The target was the alpha-1,2-fucosyltransferase of Chryseobacterium manosquense, or possibly one domain of it.

Target sequence: MTQNKTVINIRRGDFYKENSCTPSSFDQVSYIKKVKNIYPELFYYPIEIVSDDIDWCINNFQFLDSVCFREKSSPVEDFIAICTAKNLIISNSTFSYWGGYVCKYLSKENIIIAPNFGSTLYHNHIAVQLHPEWSIVDVINK

Starting nanobody, numbered sequentially along the chain: QVQLQESGGGLVQAGGSLRLSCAASGNVSSIERIGWYRQAPGKEREFVAAIYRSGSTGYADSVKGRFTISRDNAKNTVYLQMNSLKPEDTAVYYCASNNQDYWGQGTQVTVSS

Folding the sequences together gives this model.
Amino acid sequence: MTQNKTVINIRRGDFYKENSCTPSSFDQVSYIKKVKNIYPELFYYPIEIVSDDIDWCINNFQFLDSVCFREKSSPVEDFIAICTAKNLIISNSTFSYWGGYVCKYLSKENIIIAPNFGSTLYHNHIAVQLHPEWSIVDVINK
Amino acid sequence: QVQLQESGGGLVQAGGSLRLSCAASGNVSSIERIGWYRQAPGKEREFVAAIYRSGSTGYADSVKGRFTISRDNAKNTVYLQMNSLKPEDTAVYYCASNNQDYWGQGTQVTVSS
Repeated sequence: MTQNKTVINIRRGDFYKENSCTPSSFDQVSYIKKVKNIYPELFYYPIEIVSDDIDWCINNFQFLDSVCFREKSSPVEDFIAICTAKNLIISNSTFSYWGGYVCKYLSKENIIIAPNFGSTLYHNHIAVQLHPEWSIVDVINK
Repeated sequence: QVQLQESGGGLVQAGGSLRLSCAASGNVSSIERIGWYRQAPGKEREFVAAIYRSGSTGYADSVKGRFTISRDNAKNTVYLQMNSLKPEDTAVYYCASNNQDYWGQGTQVTVSS
């Protein structure tokens, strides 16, 4: 059931469009570089990038070795790829969080890295959204 | 706050073995991952091995098959069993928690030929 690879889920949506002024965004390239620096062991697996904007990922993640960009994939296929990852690095989106919950449910040995985003103002909301067994990386808000 | 203390270093001949310990204290419930790193004189610190709360592990290629990382949750201690040691394994070994926010002070491993 679990595939022996690292899946990086990049969710761009409306938060990263040029005209977006939402405070809910952060620098996803810097985030992935920070994860690689802290958790290099996760990048010793074959890497697959799953995203709603694969062209952006191709242009921005060339610093990763041995990367497969998942092209021409439906949202259901993307969700399955995320849920069956051995190692999963998620984005700050509901799609990503549900992928992380299912992935960890499928095996306690699966490793989930999540951004500590939106940690600021909401009483206990971040603790509720972030699974206690995930590894958290602080990110810089935009 | 988390405090980490390494121990178990020493002098050993090539081919020998050592077991390092990383004892954690303080807010140990916040520790999801312990990583071992090493730094030889004149070199940058490099990753060696990591272990997660779940028991999942990872190793640098240079130590795979020779080093084994393990954890004793009752003692809040992570072990690095180092076998078939080589002179190039000579370094100060450090453990670090989670996001590398907390580091131990290091333990010297010296492997003579």

All structures and binding effects described here came from computation, not experiment.

The first mutant carried R33N in the binder's CDR1. R33 had formed a salt bridge with target E41, hydrogen-bonded to the backbone of target I38 and rested against target Y39. The mutant ranked far worse than the starting design and could not be placed reliably on the target. Asparagine was probably too short, and lacked the charge, to do arginine's job.

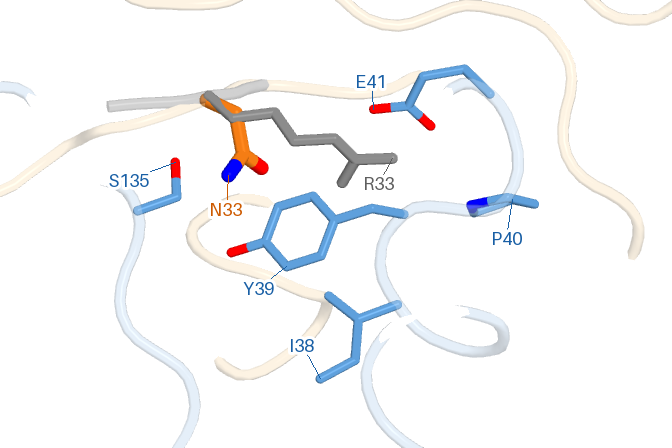
R33N overlaid on the earlier pose near target I38, Y39 and E41, with the old side chain gray, the new one orange and target residues blue. In every panel, a dashed line is a polar contact in that particular model; the discussion ignores those that don't recur across predictions.

Next came A50R, S54D and Q100M together. Binder A50 had grazed target E41, while S54 lay against target E109 and Q100 against target I38. The combination was predicted to weaken binding greatly, and no dependable pose emerged. Crowding by arginine or repulsion between aspartate and E109 was plausible, but neither was tested separately.

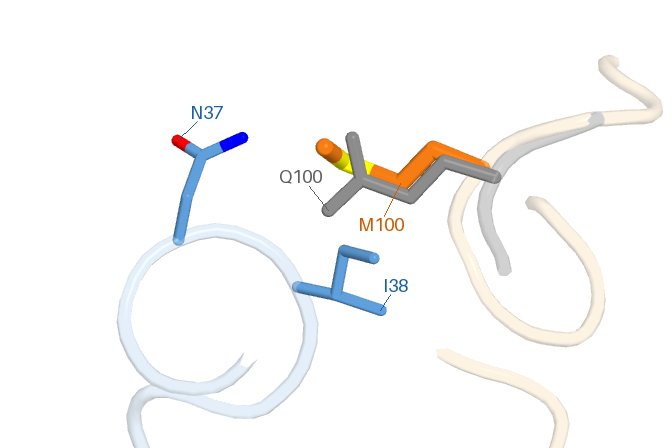
Q100M overlaid on the earlier pose, beside target N37 and I38.

R33Y put an aromatic ring in place of the arginine that engaged target I38, Y39 and E41. This mutant scored far below the starting design, and its placement was uncertain. With both a small and a large neutral replacement faring badly, the charge pairing with E41 looked important.

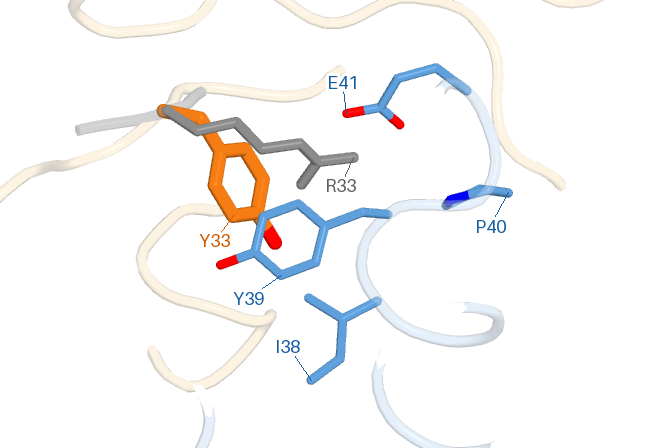
R33Y overlaid on the earlier pose, near target I38, Y39, P40 and E41.

Another mutant combined Y52G, S54M and N99F. Binder Y52 had hydrogen-bonded to target E41 and packed against it and target I111; S54 touched target E109, and N99 target I38. The set was predicted to be very harmful, leaving no trustworthy pose. Loss of the tyrosine ring was a likely contributor, though the other edits could have shared the blame.

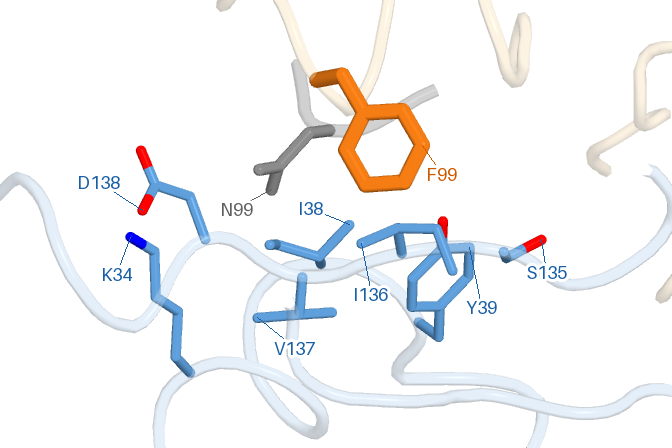
N99F among target residues including I38, Y39 and D138.

Y52N alone swapped the ring lying against target E41 and I111 for a short amide. It was expected to reduce affinity sharply, and the binder's position could not be established. Asparagine can hydrogen-bond, so the result suggested that this site also needed reach and a broad packing surface.

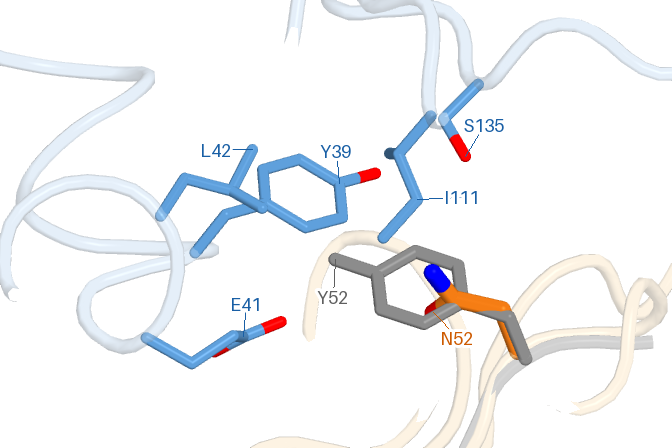
Y52N overlaid on the earlier pose, near target Y39, E41, L42 and I111.

E32N and N99D changed binder residues that had touched target E133 and I38, respectively. The mutant ranked better than the start and became the current lead. N32 stayed against E133 and hydrogen-bonded to the target backbone at P132 and W134, while D99 contacted target I38 and Y39. Replacing an acid beside E133 with a hydrogen-bond donor may have helped, but the two edits were not separated.

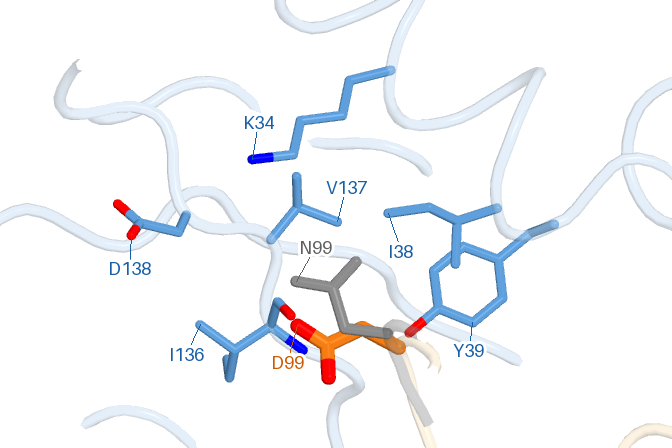
N99D with target K34, I38, Y39 and D138 nearby.

On that background, Y52W enlarged the ring that met target E41 and I111. The edit was predicted to be harmless but no improvement, and was not kept. Tryptophan preserved the hydrogen bond to E41 and the I111 contact, and reached target Y39, L42 and S135. Binder N32, however, lost its hold on target P132, E133 and W134, which perhaps offset the added packing.

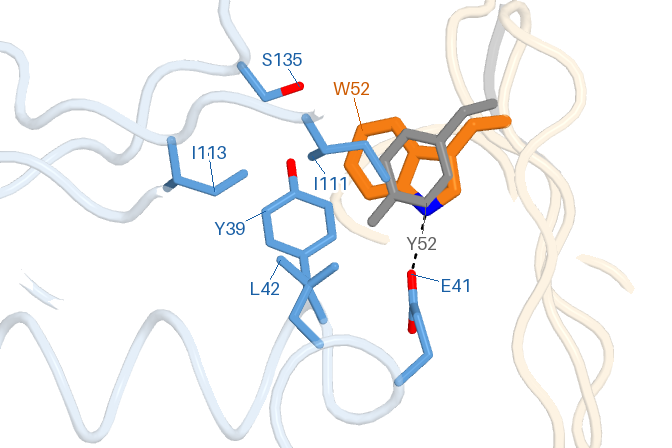
Y52W amid target Y39, E41, L42, I111 and S135.

S56R lengthened a CDR2 residue that had hydrogen-bonded to the backbone of target E109. It was predicted to strengthen binding and joined E32N and N99D in the current lead. Arginine retained that bond, added others to target Y45, N87 and the K86 backbone, and packed along target K86, E109 and I111. Its reach and hydrogen-bond donors apparently outweighed the nearby positive charge of K86.

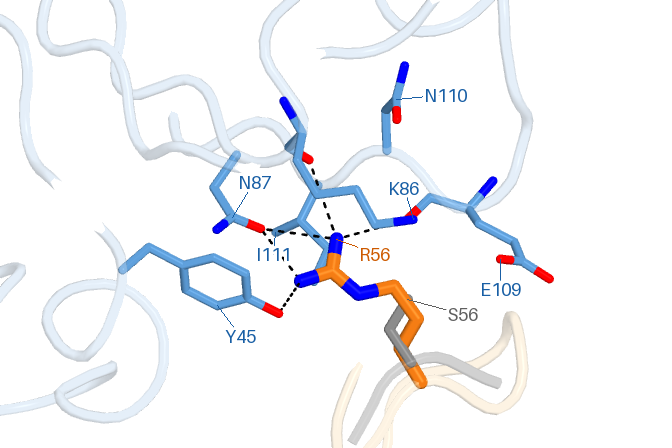
S56R with target Y45, K86, N87, E109 and I111.

G58Y added a ring where the binder's glycine had only brushed target E41. The mutant scored below the current lead. Y58 packed against target E41, Y45 and I111 and hydrogen-bonded to target N87, but binder R56 lost its bond to Y45 and its packing against target K86. The tyrosine probably competed for space that arginine had used better.

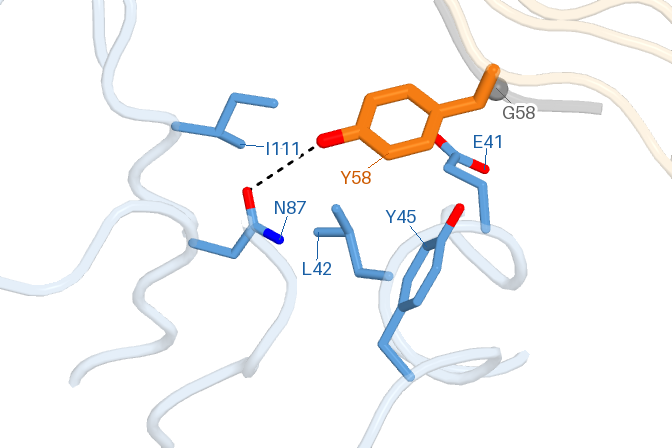
G58Y beside target E41, Y45, N87 and I111.

R33Y, Y52Q and Y59G replaced both side chains bonded to target E41, along with a tyrosine that skimmed target Y44. A large loss of affinity was predicted, with no reliable pose to inspect. R33Y had been damaging alone and might have sufficed here, so little could be learned about binder position 59.

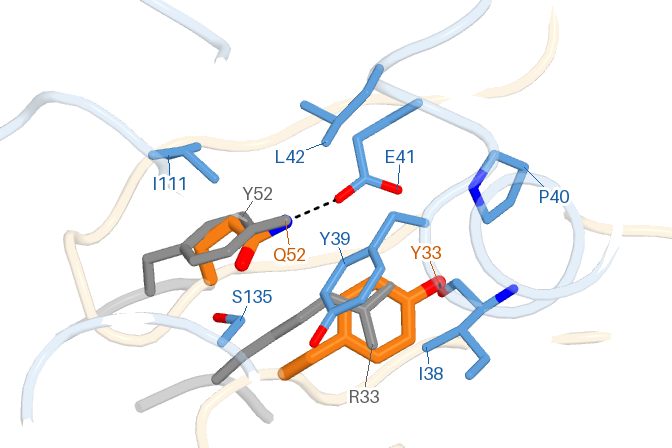
Y52Q and R33Y near target I38, Y39, E41 and I111.

S54P and R56L altered the serine beside target E109 and the arginine bonded to target Y45, K86, N87 and E109. This pair ranked worse than the current lead. P54 packed against target K108, E109 and I111, whereas L56 made only glancing contacts. Leucine's inability to replace arginine's hydrogen bonds was a likely cause, although proline may also have constrained the loop.

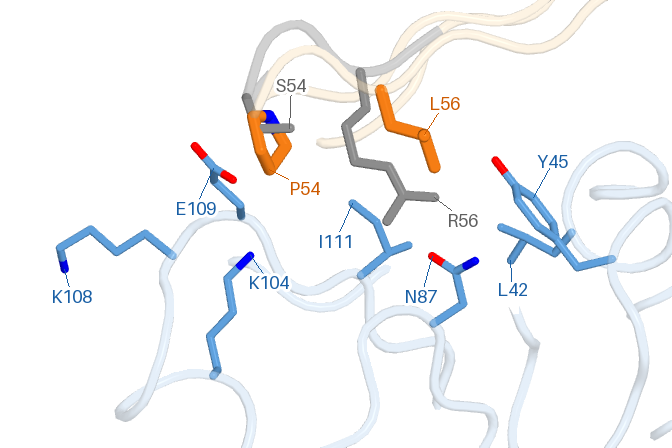
R56L and S54P with target Y45, N87, K108, E109 and I111.

S54K placed a positive charge where serine had leaned on target E109. Predicted binding was essentially unchanged, so the serine stayed. Lysine formed a salt bridge with target E133 and touched target K108 and E109, while binder Q100 lost contact with target I38. The new charge pair may have barely repaid the cost of shedding water.

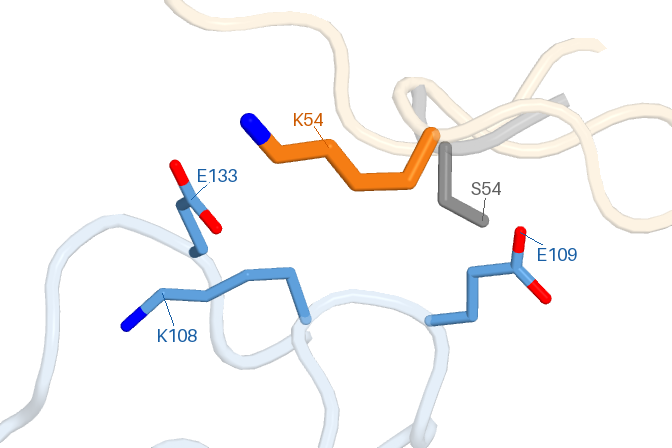
S54K near target K108, E109 and E133.

The next mutant carried R33Y, A50M and Y52L, all around target E41, which had a salt bridge to R33, faint contact with A50 and a hydrogen bond to Y52. It ranked far below the current lead and yielded no convincing pose. The acid had presumably lost its favored partners, though methionine's contribution was unknown.

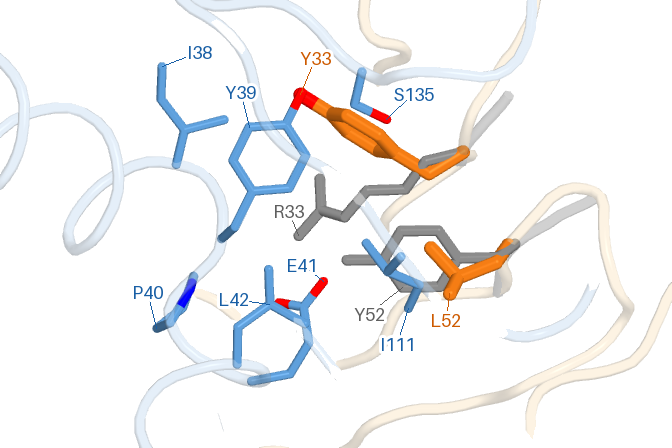
R33Y and Y52L overlaid on the earlier pose, near target Y39, E41, L42 and I111.

R33Y with Y52F removed the charge and the hydroxyl that had engaged target E41. These edits were predicted to be very harmful. Y33 nevertheless hydrogen-bonded to E41 and the target I38 backbone, and F52 packed against target Y39, E41, L42 and I111. A neutral hydrogen bond seemed a poor substitute for the salt bridge, and losing the Y52 hydroxyl may have added to the cost.

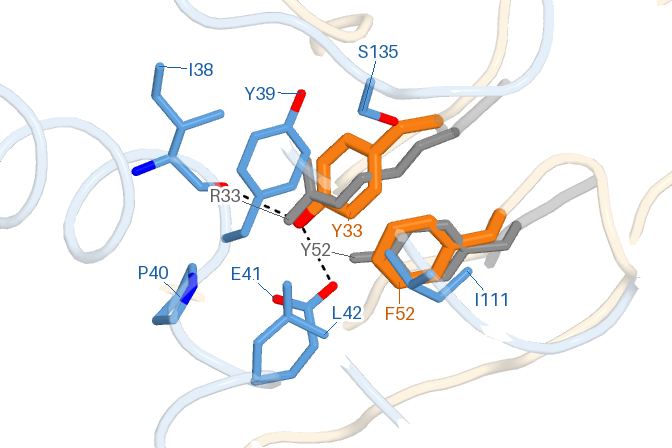
Y52F and R33Y beside target I38, Y39, E41, L42 and I111.

Y52N, R56W and D99I came together. Y52 had contacted target E41 and I111, R56 had held its network around target Y45 and N87, and D99 had touched target I38 near the like-charged target D138. The mutant scored far below the current lead. In a shifted pose, N52 touched only I111, W56 lay against target N4 and Y45, and I99 met target I38 and Y39. Hydrogen bonds lost from binder positions 32, 52 and 56 probably outweighed the new packing.

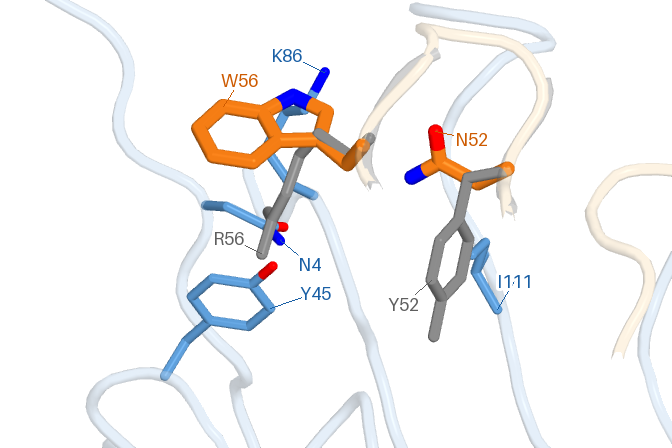
R56W and Y52N, with the old binder overlaid on the new pose, near target N4, Y45, K86 and I111.

Y52W, S54Y and Q100N changed the ring against target E41 and I111, the serine against target E109 and the glutamine against target I38. The combination was expected to enhance affinity and became the current lead. W52 kept the E41 hydrogen bond and spread onto target Y39, L42 and S135. Y54 packed against target K108, E109 and E133 and hydrogen-bonded to E133, which also gained a salt bridge from binder R53. N100 scarcely reached I38, binder D99 left it, and binder N32 lost its bond to target P132. Since Y52W alone had been neutral on an earlier lead, the contacts around E133 were a plausible source of the gain, but no edit could be credited individually.

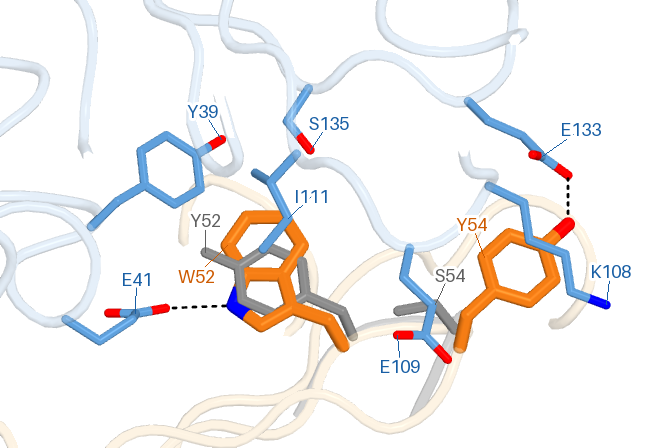
Y52W and S54Y with target Y39, E41, K108, E109, I111 and E133.

That mutant was the best overall. Carrying E32N, Y52W, S54Y, S56R, N99D and Q100N, it ranked far better than the start and had a confidently predicted interface.

Final sequence: QVQLQESGGGLVQAGGSLRLSCAASGNVSSINRIGWYRQAPGKEREFVAAIWRYGRTGYADSVKGRFTISRDNAKNTVYLQMNSLKPEDTAVYYCASNDNDYWGQGTQVTVSS

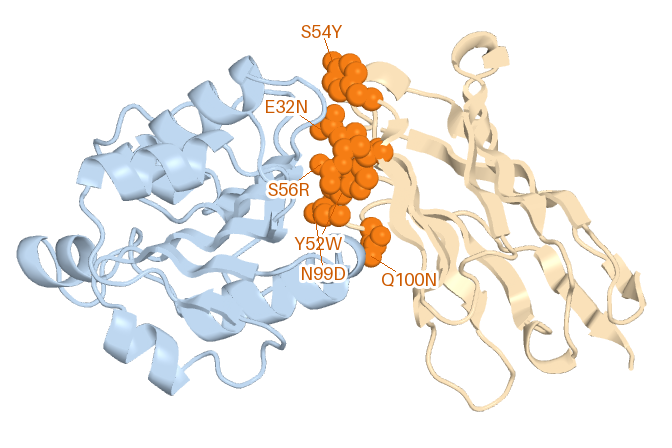
The whole final complex, with the target pale blue, the binder pale orange and side chains that differ from the start as orange spheres.

The predictions favored a binder built around target E41, with arginine at binder position 33 to pair with its charge and a large hydrogen-bonding aromatic, tyrosine or tryptophan, at 52. They also favored arginine at 56, long enough to donate hydrogen bonds to target Y45, N87 and nearby backbone. Around target E133 and W134, the best design offered a neutral amide at 32, arginine at 53 and tyrosine at 54, although their separate contributions were unresolved. The binder's framework Y37 and F47 contacted the target too but were never varied, and no clear preference emerged at 99 or 100.

The predictions argued against neutral replacements at 33, small side chains at 52, a bulky ring at 58 and, less certainly, hydrophobic replacements at 56. Extra contacts did not reliably improve predicted binding, least of all when they displaced the central salt bridge or hydrogen bonds.